The target is the antibiotic biosynthesis monooxygenase from Emticicia.

Target sequence: MKIFLLLTGLLCFQQLAFSQNKVLEIVTIEIKEGTNKDFEDAITKAKAVISKAKGFISYEAKHCIEQENKYVFLIYWESVEAHMKGFRESDLYKEYRSFLAPFFKTPPVVQHFN

Starting binder sequence: GMTLLERLQEAMRRFNEYVTTDDDLAKKYYFKALRVMKRMERNGVKLMADTPATFQAYDMFMDIKDFLEDKFPDEDFDADSEEEEE

Predicted starting complex, target first:
């Protein structure tokens, strides 16, 4: 069964190579004053939309303790391309954005981490 | 002299300076950034791939464009401004 172990090891290596492209998207958001509760409700609706996207893995939203109107989203994607080319250029993104955009005071800041 | 990347970054910095106080100036600097980005692409720059700095600039540009499209849904932010208005 030595050949079987080599093939199993090669398949695991190929799976690890593909999984190394996983990416954390961090979105820093400033919202309009006094809109926190409505924004947090909108996040629930937006989360349902983004979860349909190809290559989407998971989504969290966090409220900044020190800055009342500041939030971050932590979004895992299979790749930068799944986020930036697949989702962000899609009609699904337009729907996602429609729930959140009314609350933005300034453009959200998007960065990618791995 | 300023590189195209540095001109793009400066235009976006100027956008952010006015984004909450002067919509007309913010839009002016957005279109300046758009013109520079189109020149970079014509010159063969692959914004997401070439360097971390070009990727960061691409991220910032897309964030700004999305914000303007949402705030002014009846306006065209893909339209090319006259290159000689600078």
């Amino acid at each position: 069964m030595k050949i079987f172990l080599l093939l199993t090891g090669l398949l695991c290596f190929q799976q690890l190579a593909f999984s190394q492209n996983k990416v954390l998207e961090i979105v820093t958001i400033e919202i309009k004053e006094g809109t926190n509760k409505d924004f947090e409700d909108a996040i629930t609706k937006a989360k349902a939309v983004i979860s349909k996207a190809k290559g989407f893995i998971s989504y969290e939203a966090k409220h900044c303790i020190e800055q009342e109107n500041k939030y971050v989203f932590l979004i895992y994607w299979e790749s930068v391309e799944a986020h930036m080319k697949g989702f962000r250029e899609s009609d699904l993104y337009k729907e996602y954005r429609s729930f959140l955009a009314p609350f933005f005071k300034t453009p959200p800041v998007v960065q990618h981490f791995n | 002299g300023m590189t195209l990347l540095e001109r793009l970054q400066e235009a976006m910095r100027r956008f952010n300076e006015y984004v909450t106080t002067d919509d007309d100036l913010a839009k002016k600097y957005y279109f300046k950034a758009l013109r520079v980005m189109k020149r970079m692409e014509r010159n063969g720059v692959k914004l997401m791939a070439d360097t971390p700095a070009t990727f960061q600039a691409y991220d910032m540009f897309m964030d700004i464009k999305d914000f303007l499209e949402d705030k002014f849904p009846d306006e065209d932010f893909d339209a090319d401004s006259e290159e000689e208005e600078e």

Every structure and outcome here was computed, and no affinity was measured.

The first candidate, Tyr58Trp, was compared with the starting binder, which served as the template until a better design replaced it. Its predicted binding was worse. In the binder's third helix, Tyr58 lay against the target's Met84, and tryptophan did the same. The larger ring found no new partner, but the contacts did not explain the decline.

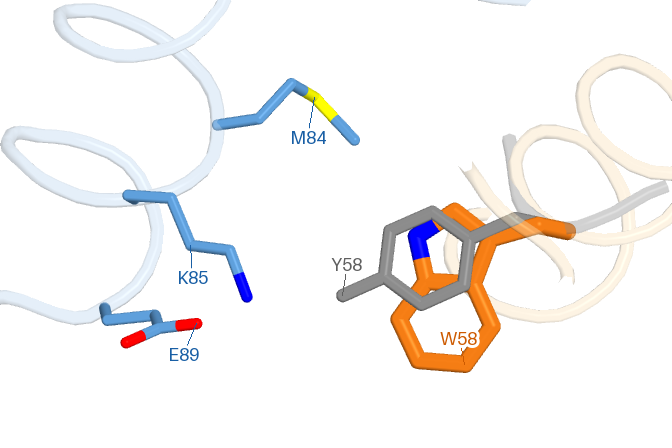
Tyr58Trp, with the old side chain in gray, the new one in orange and the target's Met84, Lys85 and Glu89 in blue. Dashes in these pictures mark polar contacts in a single prediction; the text counts only contacts that most of the models share.

For predicted binding, Phe67Pro was very harmful. Phe67, also in the third helix, rested against a target loop made up of Phe104, Lys105, Thr106 and Pro107. Proline held no lasting contact, and the binder shifted, drawing its Phe15 and Thr20 off that loop and bringing its Tyr58 to the target's Glu89. Both the missing ring and proline's tendency to disrupt helices may have contributed.

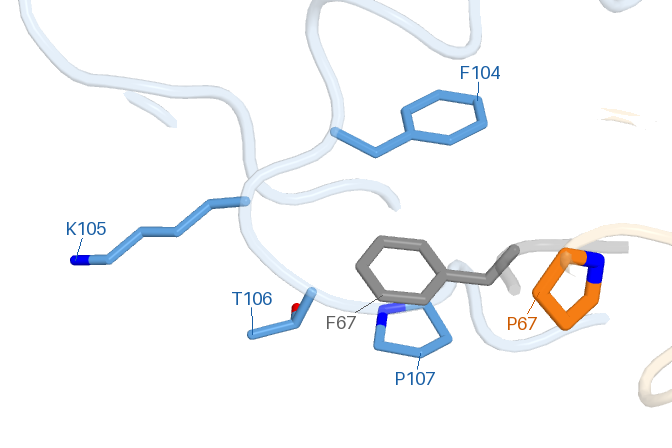
Phe67Pro beside the target's Phe104, Lys105, Thr106 and Pro107.

The computed effect of Phe67Trp on binding was a large reduction. Tryptophan kept only Pro107 of the target loop, while the binder's Phe15, Thr20 and Asp63 lost their packing on the target's Pro107, Lys105 and Pro108, respectively. Being aromatic was evidently not enough, and the double ring was probably too bulky to sit as phenylalanine had.

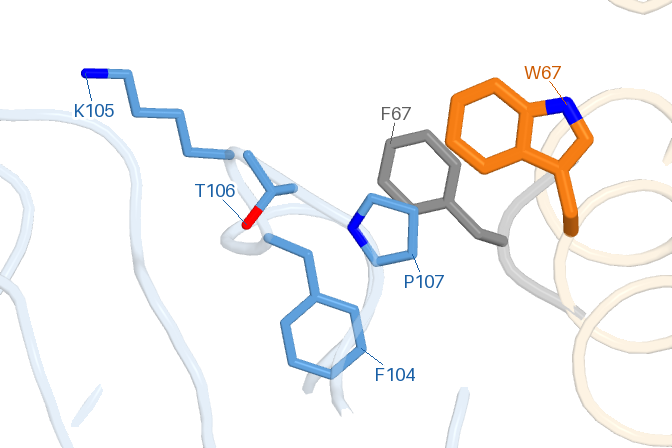
Phe67Trp with the target loop from Phe104 to Pro107.

The Phe67Val candidate was predicted to bind far worse than the template. Valine made no stable contact with the target, and the binder moved much as it had with proline. A short, branched side chain, although hydrophobic, presumably could not cover the surface that the flat ring had spanned.

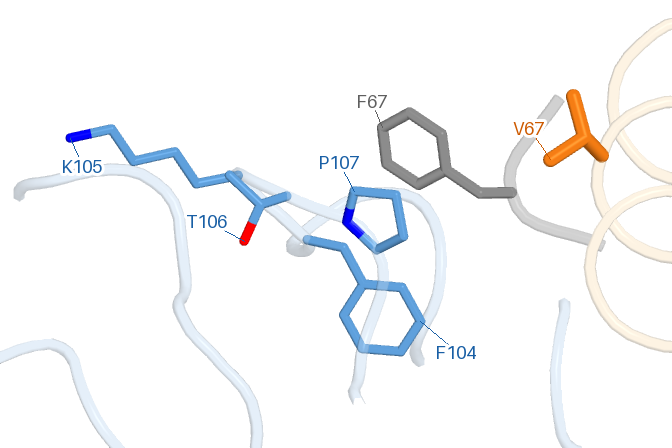
Phe67Val and target residues Phe104 through Pro107.

Asp66Gln/Phe67His was severely detrimental to modelled binding. In the template, the binder's Asp66 formed salt bridges with the target's Arg88 and Arg97 and a hydrogen bond with its Tyr93. The swaps removed that charge and put a smaller, more polar ring next door, and the binder could no longer be placed reliably. Neither swap could be blamed separately.

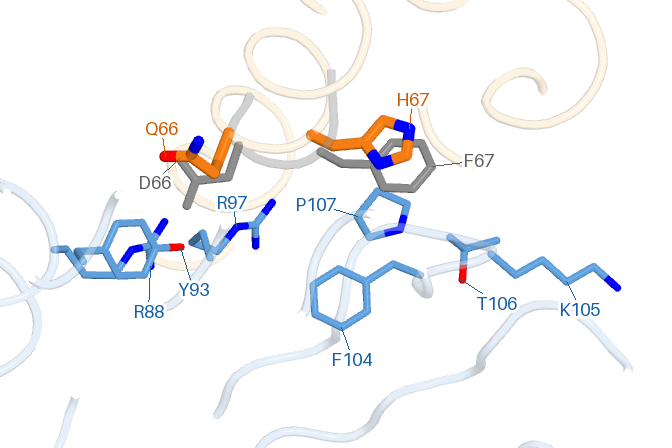
Asp66Gln/Phe67His with the target's Arg88, Tyr93, Arg97 and Phe104 through Pro107.

Thr20Tyr brought a steep drop in predicted binding. Thr20 sat in a binder loop against the target's Lys105. With tyrosine there, no trustworthy arrangement of the complex emerged, so crowding by the large ring was only a possible explanation.

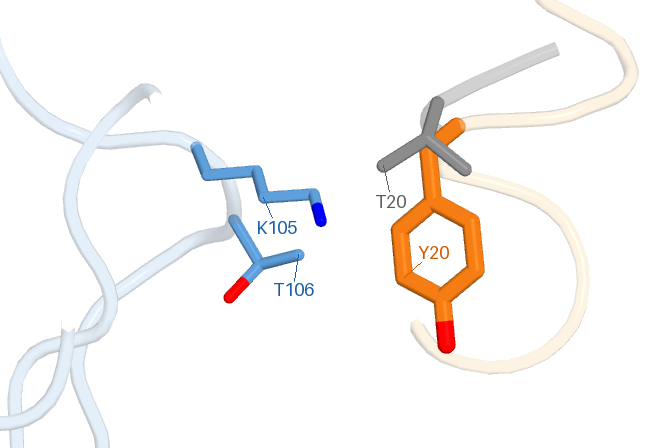
Thr20Tyr near the target's Lys105 and Thr106.

Phe15Ile/Phe67Leu was weighed against the template, and its expected binding was far worse. Both phenylalanines had touched the target's Pro107, with Phe15 reaching it from the binder's first helix. Ile15 lost that contact and Leu67 only grazed the proline. Aromatic faces stack well on proline rings, which may explain the loss, though the share of each swap was unknown.

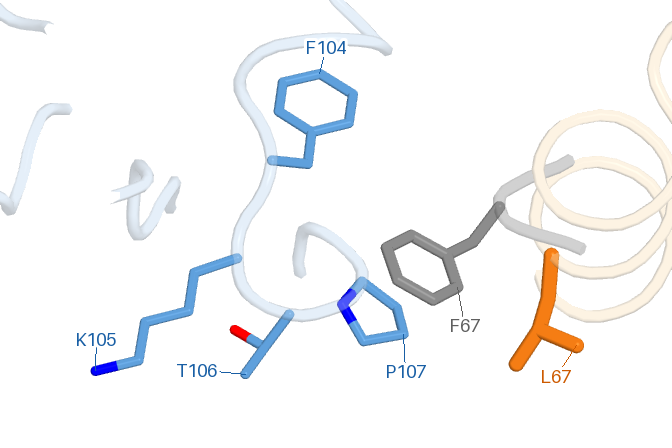
The Phe67Leu swap beside the target's Phe104 through Pro107.

For computed binding, Phe15Pro was highly damaging. It removed the ring that had met the target's Pro107, and the binder's position became uncertain. Proline lacks the backbone hydrogen-bond donor that a helix uses, so distortion of the first helix may have added to the lost packing.

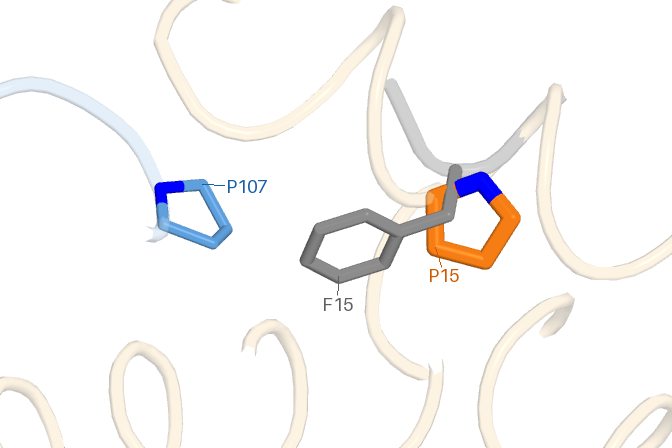
Phe15Pro, overlaid on the template's pose, with the target's Pro107.

The predicted effect of Ile64Leu/Phe67Leu was a large reduction in binding. The binder's Ile64 had only brushed the target's Pro107, a helical turn from Phe67, and the candidate gave no dependable pose from which to read new contacts. The earlier single swaps made the loss of Phe67 the likelier cause, but this pair did not isolate it.

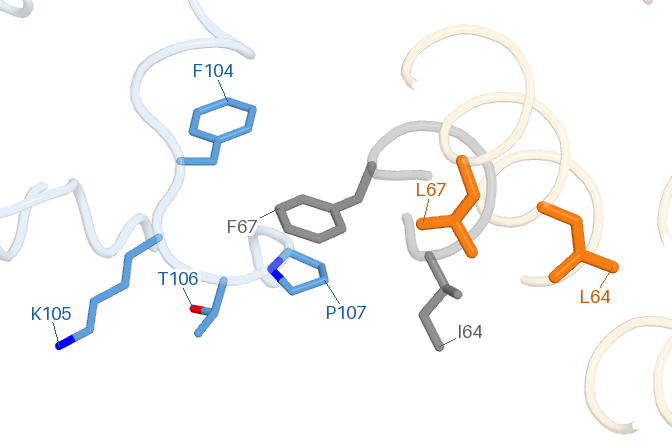
Ile64Leu/Phe67Leu with target residues Phe104 through Pro107.

The Asp70Val candidate was computed to bind worse than the template. Asp70, late in the third helix, touched the target's Ala101 and formed a salt bridge with its Arg97. Valine kept Ala101 and reached the neighbouring Pro102 but let go of Arg97, suggesting that the added nonpolar contact did not repay the lost charge pair.

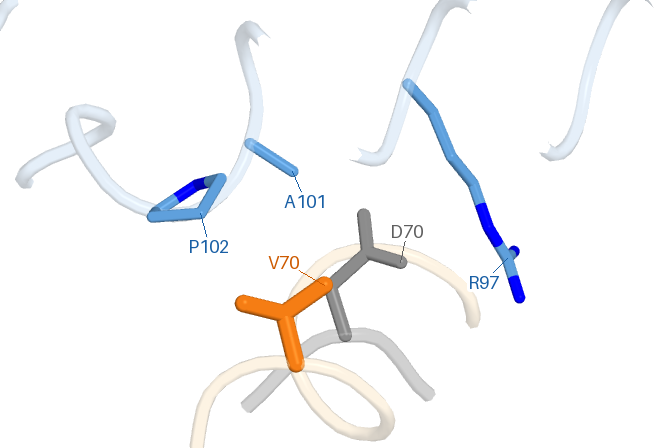
Asp70Val with the target's Arg97, Ala101 and Pro102.

Met62Gln/Glu69Asn, both in the third helix, harmed predicted binding. Binder position 62 skimmed the target's Arg88 before and after, whereas the salt bridge from Glu69 to the target's Arg97 dwindled to a glancing touch with the shorter, neutral asparagine. The lost charge was a plausible cause, although the swaps were not tried apart.

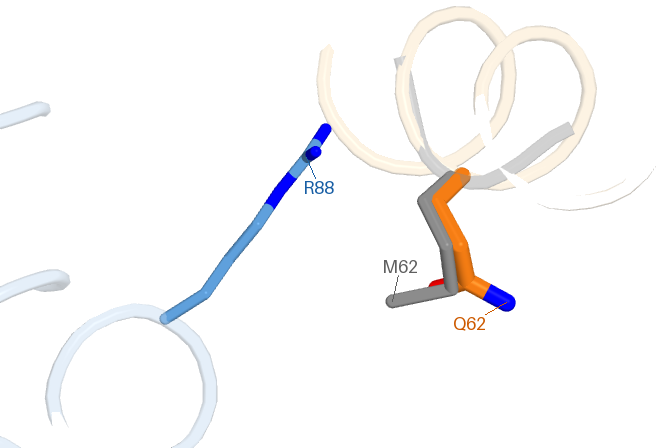
The Met62Gln swap next to the target's Arg88.

Relative to the template, Met48Val reduced modelled binding. From a binder loop, Met48 extended to Met84 and Lys85 on a target helix. Valine held on to neither, probably because it lacked methionine's length and flexibility.

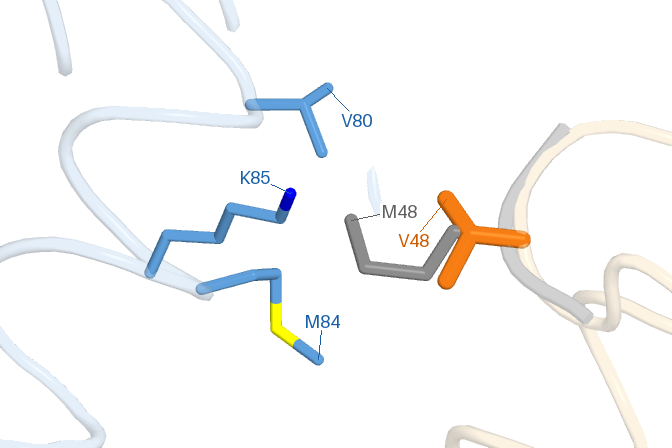
Met48Val with the target's Val80, Met84 and Lys85.

When Phe67Tyr was assessed, its predicted binding was far worse. Tyrosine added only a hydroxyl to the ring that had lain along the target loop, yet the complex could no longer be modelled with confidence. The site may have had neither room nor a hydrogen-bond partner for a polar tip.

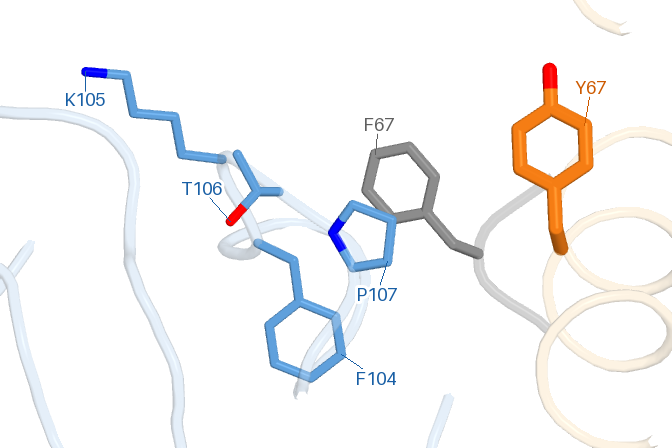
Phe67Tyr and the target loop spanning Phe104 to Pro107.

For expected binding, Phe67Thr was very harmful. The small, polar threonine lost touch with the target loop, and the binder settled differently, with its Tyr58 bonding to the target's Glu89 and its Asp78 pairing with the target's Lys94. As in the earlier shifts, new polar contacts elsewhere apparently could not replace the grip on the loop.

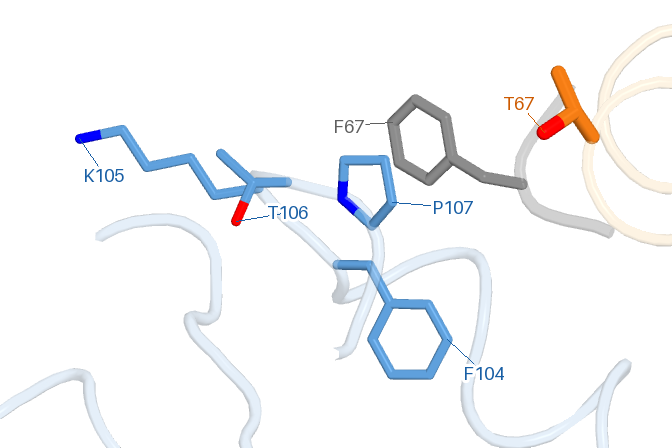
Phe67Thr alongside the target's Phe104, Lys105, Thr106 and Pro107.

The effect of Asp63Glu on predicted binding was a large improvement, and this candidate became the template. In the third helix, Asp63 had formed a salt bridge with the target's Arg88, rested on its Pro108 and Val110, and hydrogen-bonded to the Val110 backbone. Glutamate kept all but that hydrogen bond, and the backbone of the binder's Met62 gained one to Arg88. The extra methylene may have let the charges pair at a more comfortable spacing, though the contacts did not fully account for so large a gain.

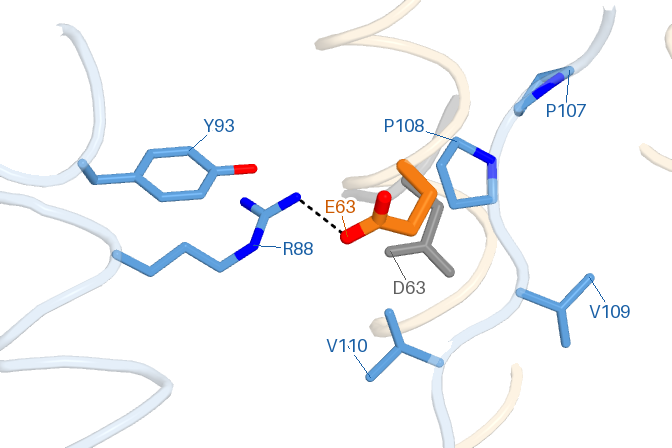
Asp63Glu with the target's Arg88, Tyr93 and Pro107 through Val110.

Asp59Ser/Met62Leu was compared with the new template and predicted to bind better, so both swaps were carried forward. The binder's Asp59 had only skirted the target's Met84, Val110 and His112, whereas serine hydrogen-bonded to the Val110 backbone. Leu62 retained the backbone bond to the target's Arg88 and also packed against that residue, while Glu63 lost its contact with the target's Pro108. A small hydroxyl suits an exposed strand backbone and leucine suits arginine's aliphatic stem, so either swap or both could have helped.

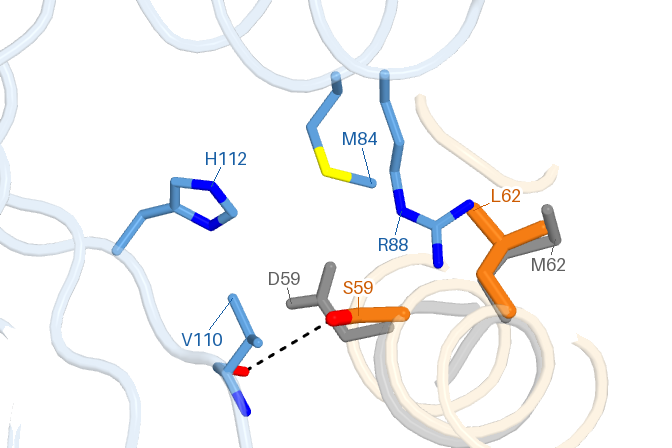
Asp59Ser/Met62Leu with the target's Met84, Arg88, Val110 and His112.

For computed binding, Lys46Asp was inconsequential, and the template kept its lysine. This binder loop position had no persistent contact with the target under either charge. The hydrogen bond from the binder's Ser59 to the target's Val110 disappeared without evident cost, hinting that it was not essential.

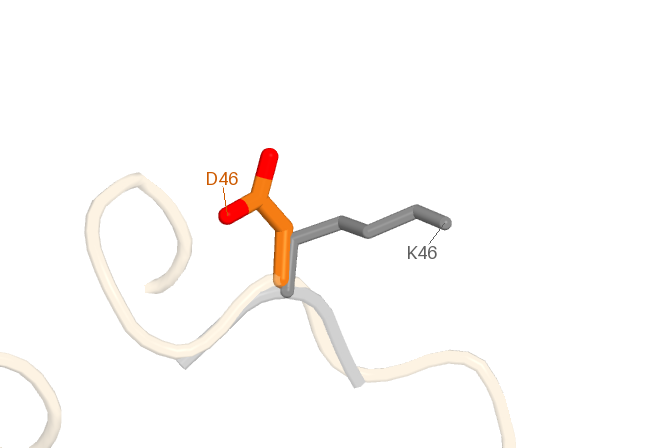
Lys46Asp, with no target residue near enough to be drawn.

Judged against the template, Phe67Val/Asp70Trp greatly reduced predicted binding. Val67 reached only Pro107 of the target loop, and Trp70 lay on the target's Ala101 and Pro102 without the salt bridge to Arg97. Both changes echoed losses seen with single swaps at these positions, although their shares here could not be separated.

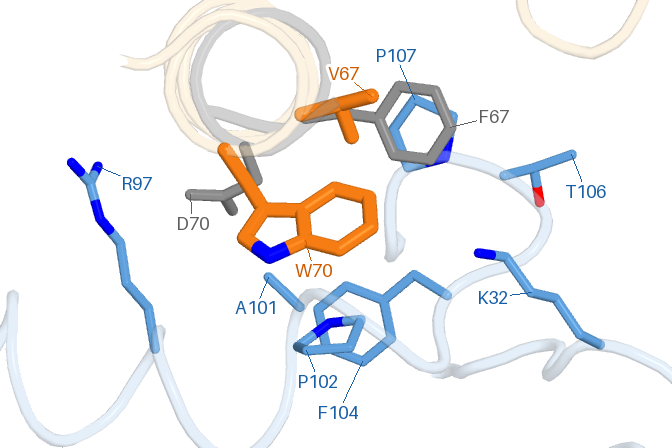
Phe67Val/Asp70Trp with target residues including Arg97, Ala101, Pro102, Phe104 and Pro107.

The best design overall was Asp59Ser/Met62Leu/Asp63Glu, which had a confidently modelled interface and was predicted to bind far better than the start.

Final binder sequence: GMTLLERLQEAMRRFNEYVTTDDDLAKKYYFKALRVMKRMERNGVKLMADTPATFQAYSMFLEIKDFLEDKFPDEDFDADSEEEEE

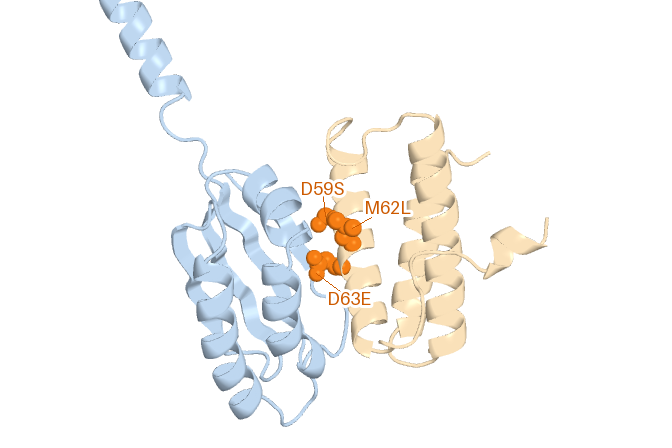
The whole final complex, with the target in pale blue, the binder in pale orange and the side chains that differ from the start as orange spheres.

Above all, the predictions favored phenylalanine at binder position 67, laid against the target loop from Phe104 to Pro107. Smaller, larger and more polar replacements all fared far worse, alone or in pairs. The binder's Phe15 and Thr20 met the same loop and were best left unchanged, and Ile64 joined them in the final model. On the target helix bearing Met84, the predictions preferred a long methionine to valine at binder position 48 and tyrosine to tryptophan at 58. The binder's Phe55 also packed there but was never varied.

Around the target's Arg88 and Arg97, the favored binder presented an acidic helix face of Glu63, Asp66, Glu69 and Asp70. The evidence was clearest for the longer acid at 63 and for keeping Asp70, since 66 and 69 were changed only in pairs. Serine at 59 and leucine at 62 were favored together. The predictions argued against proline at helical positions 15 and 67, a bulky ring at 20, and trading the acids that faced the arginines for neutral or hydrophobic side chains.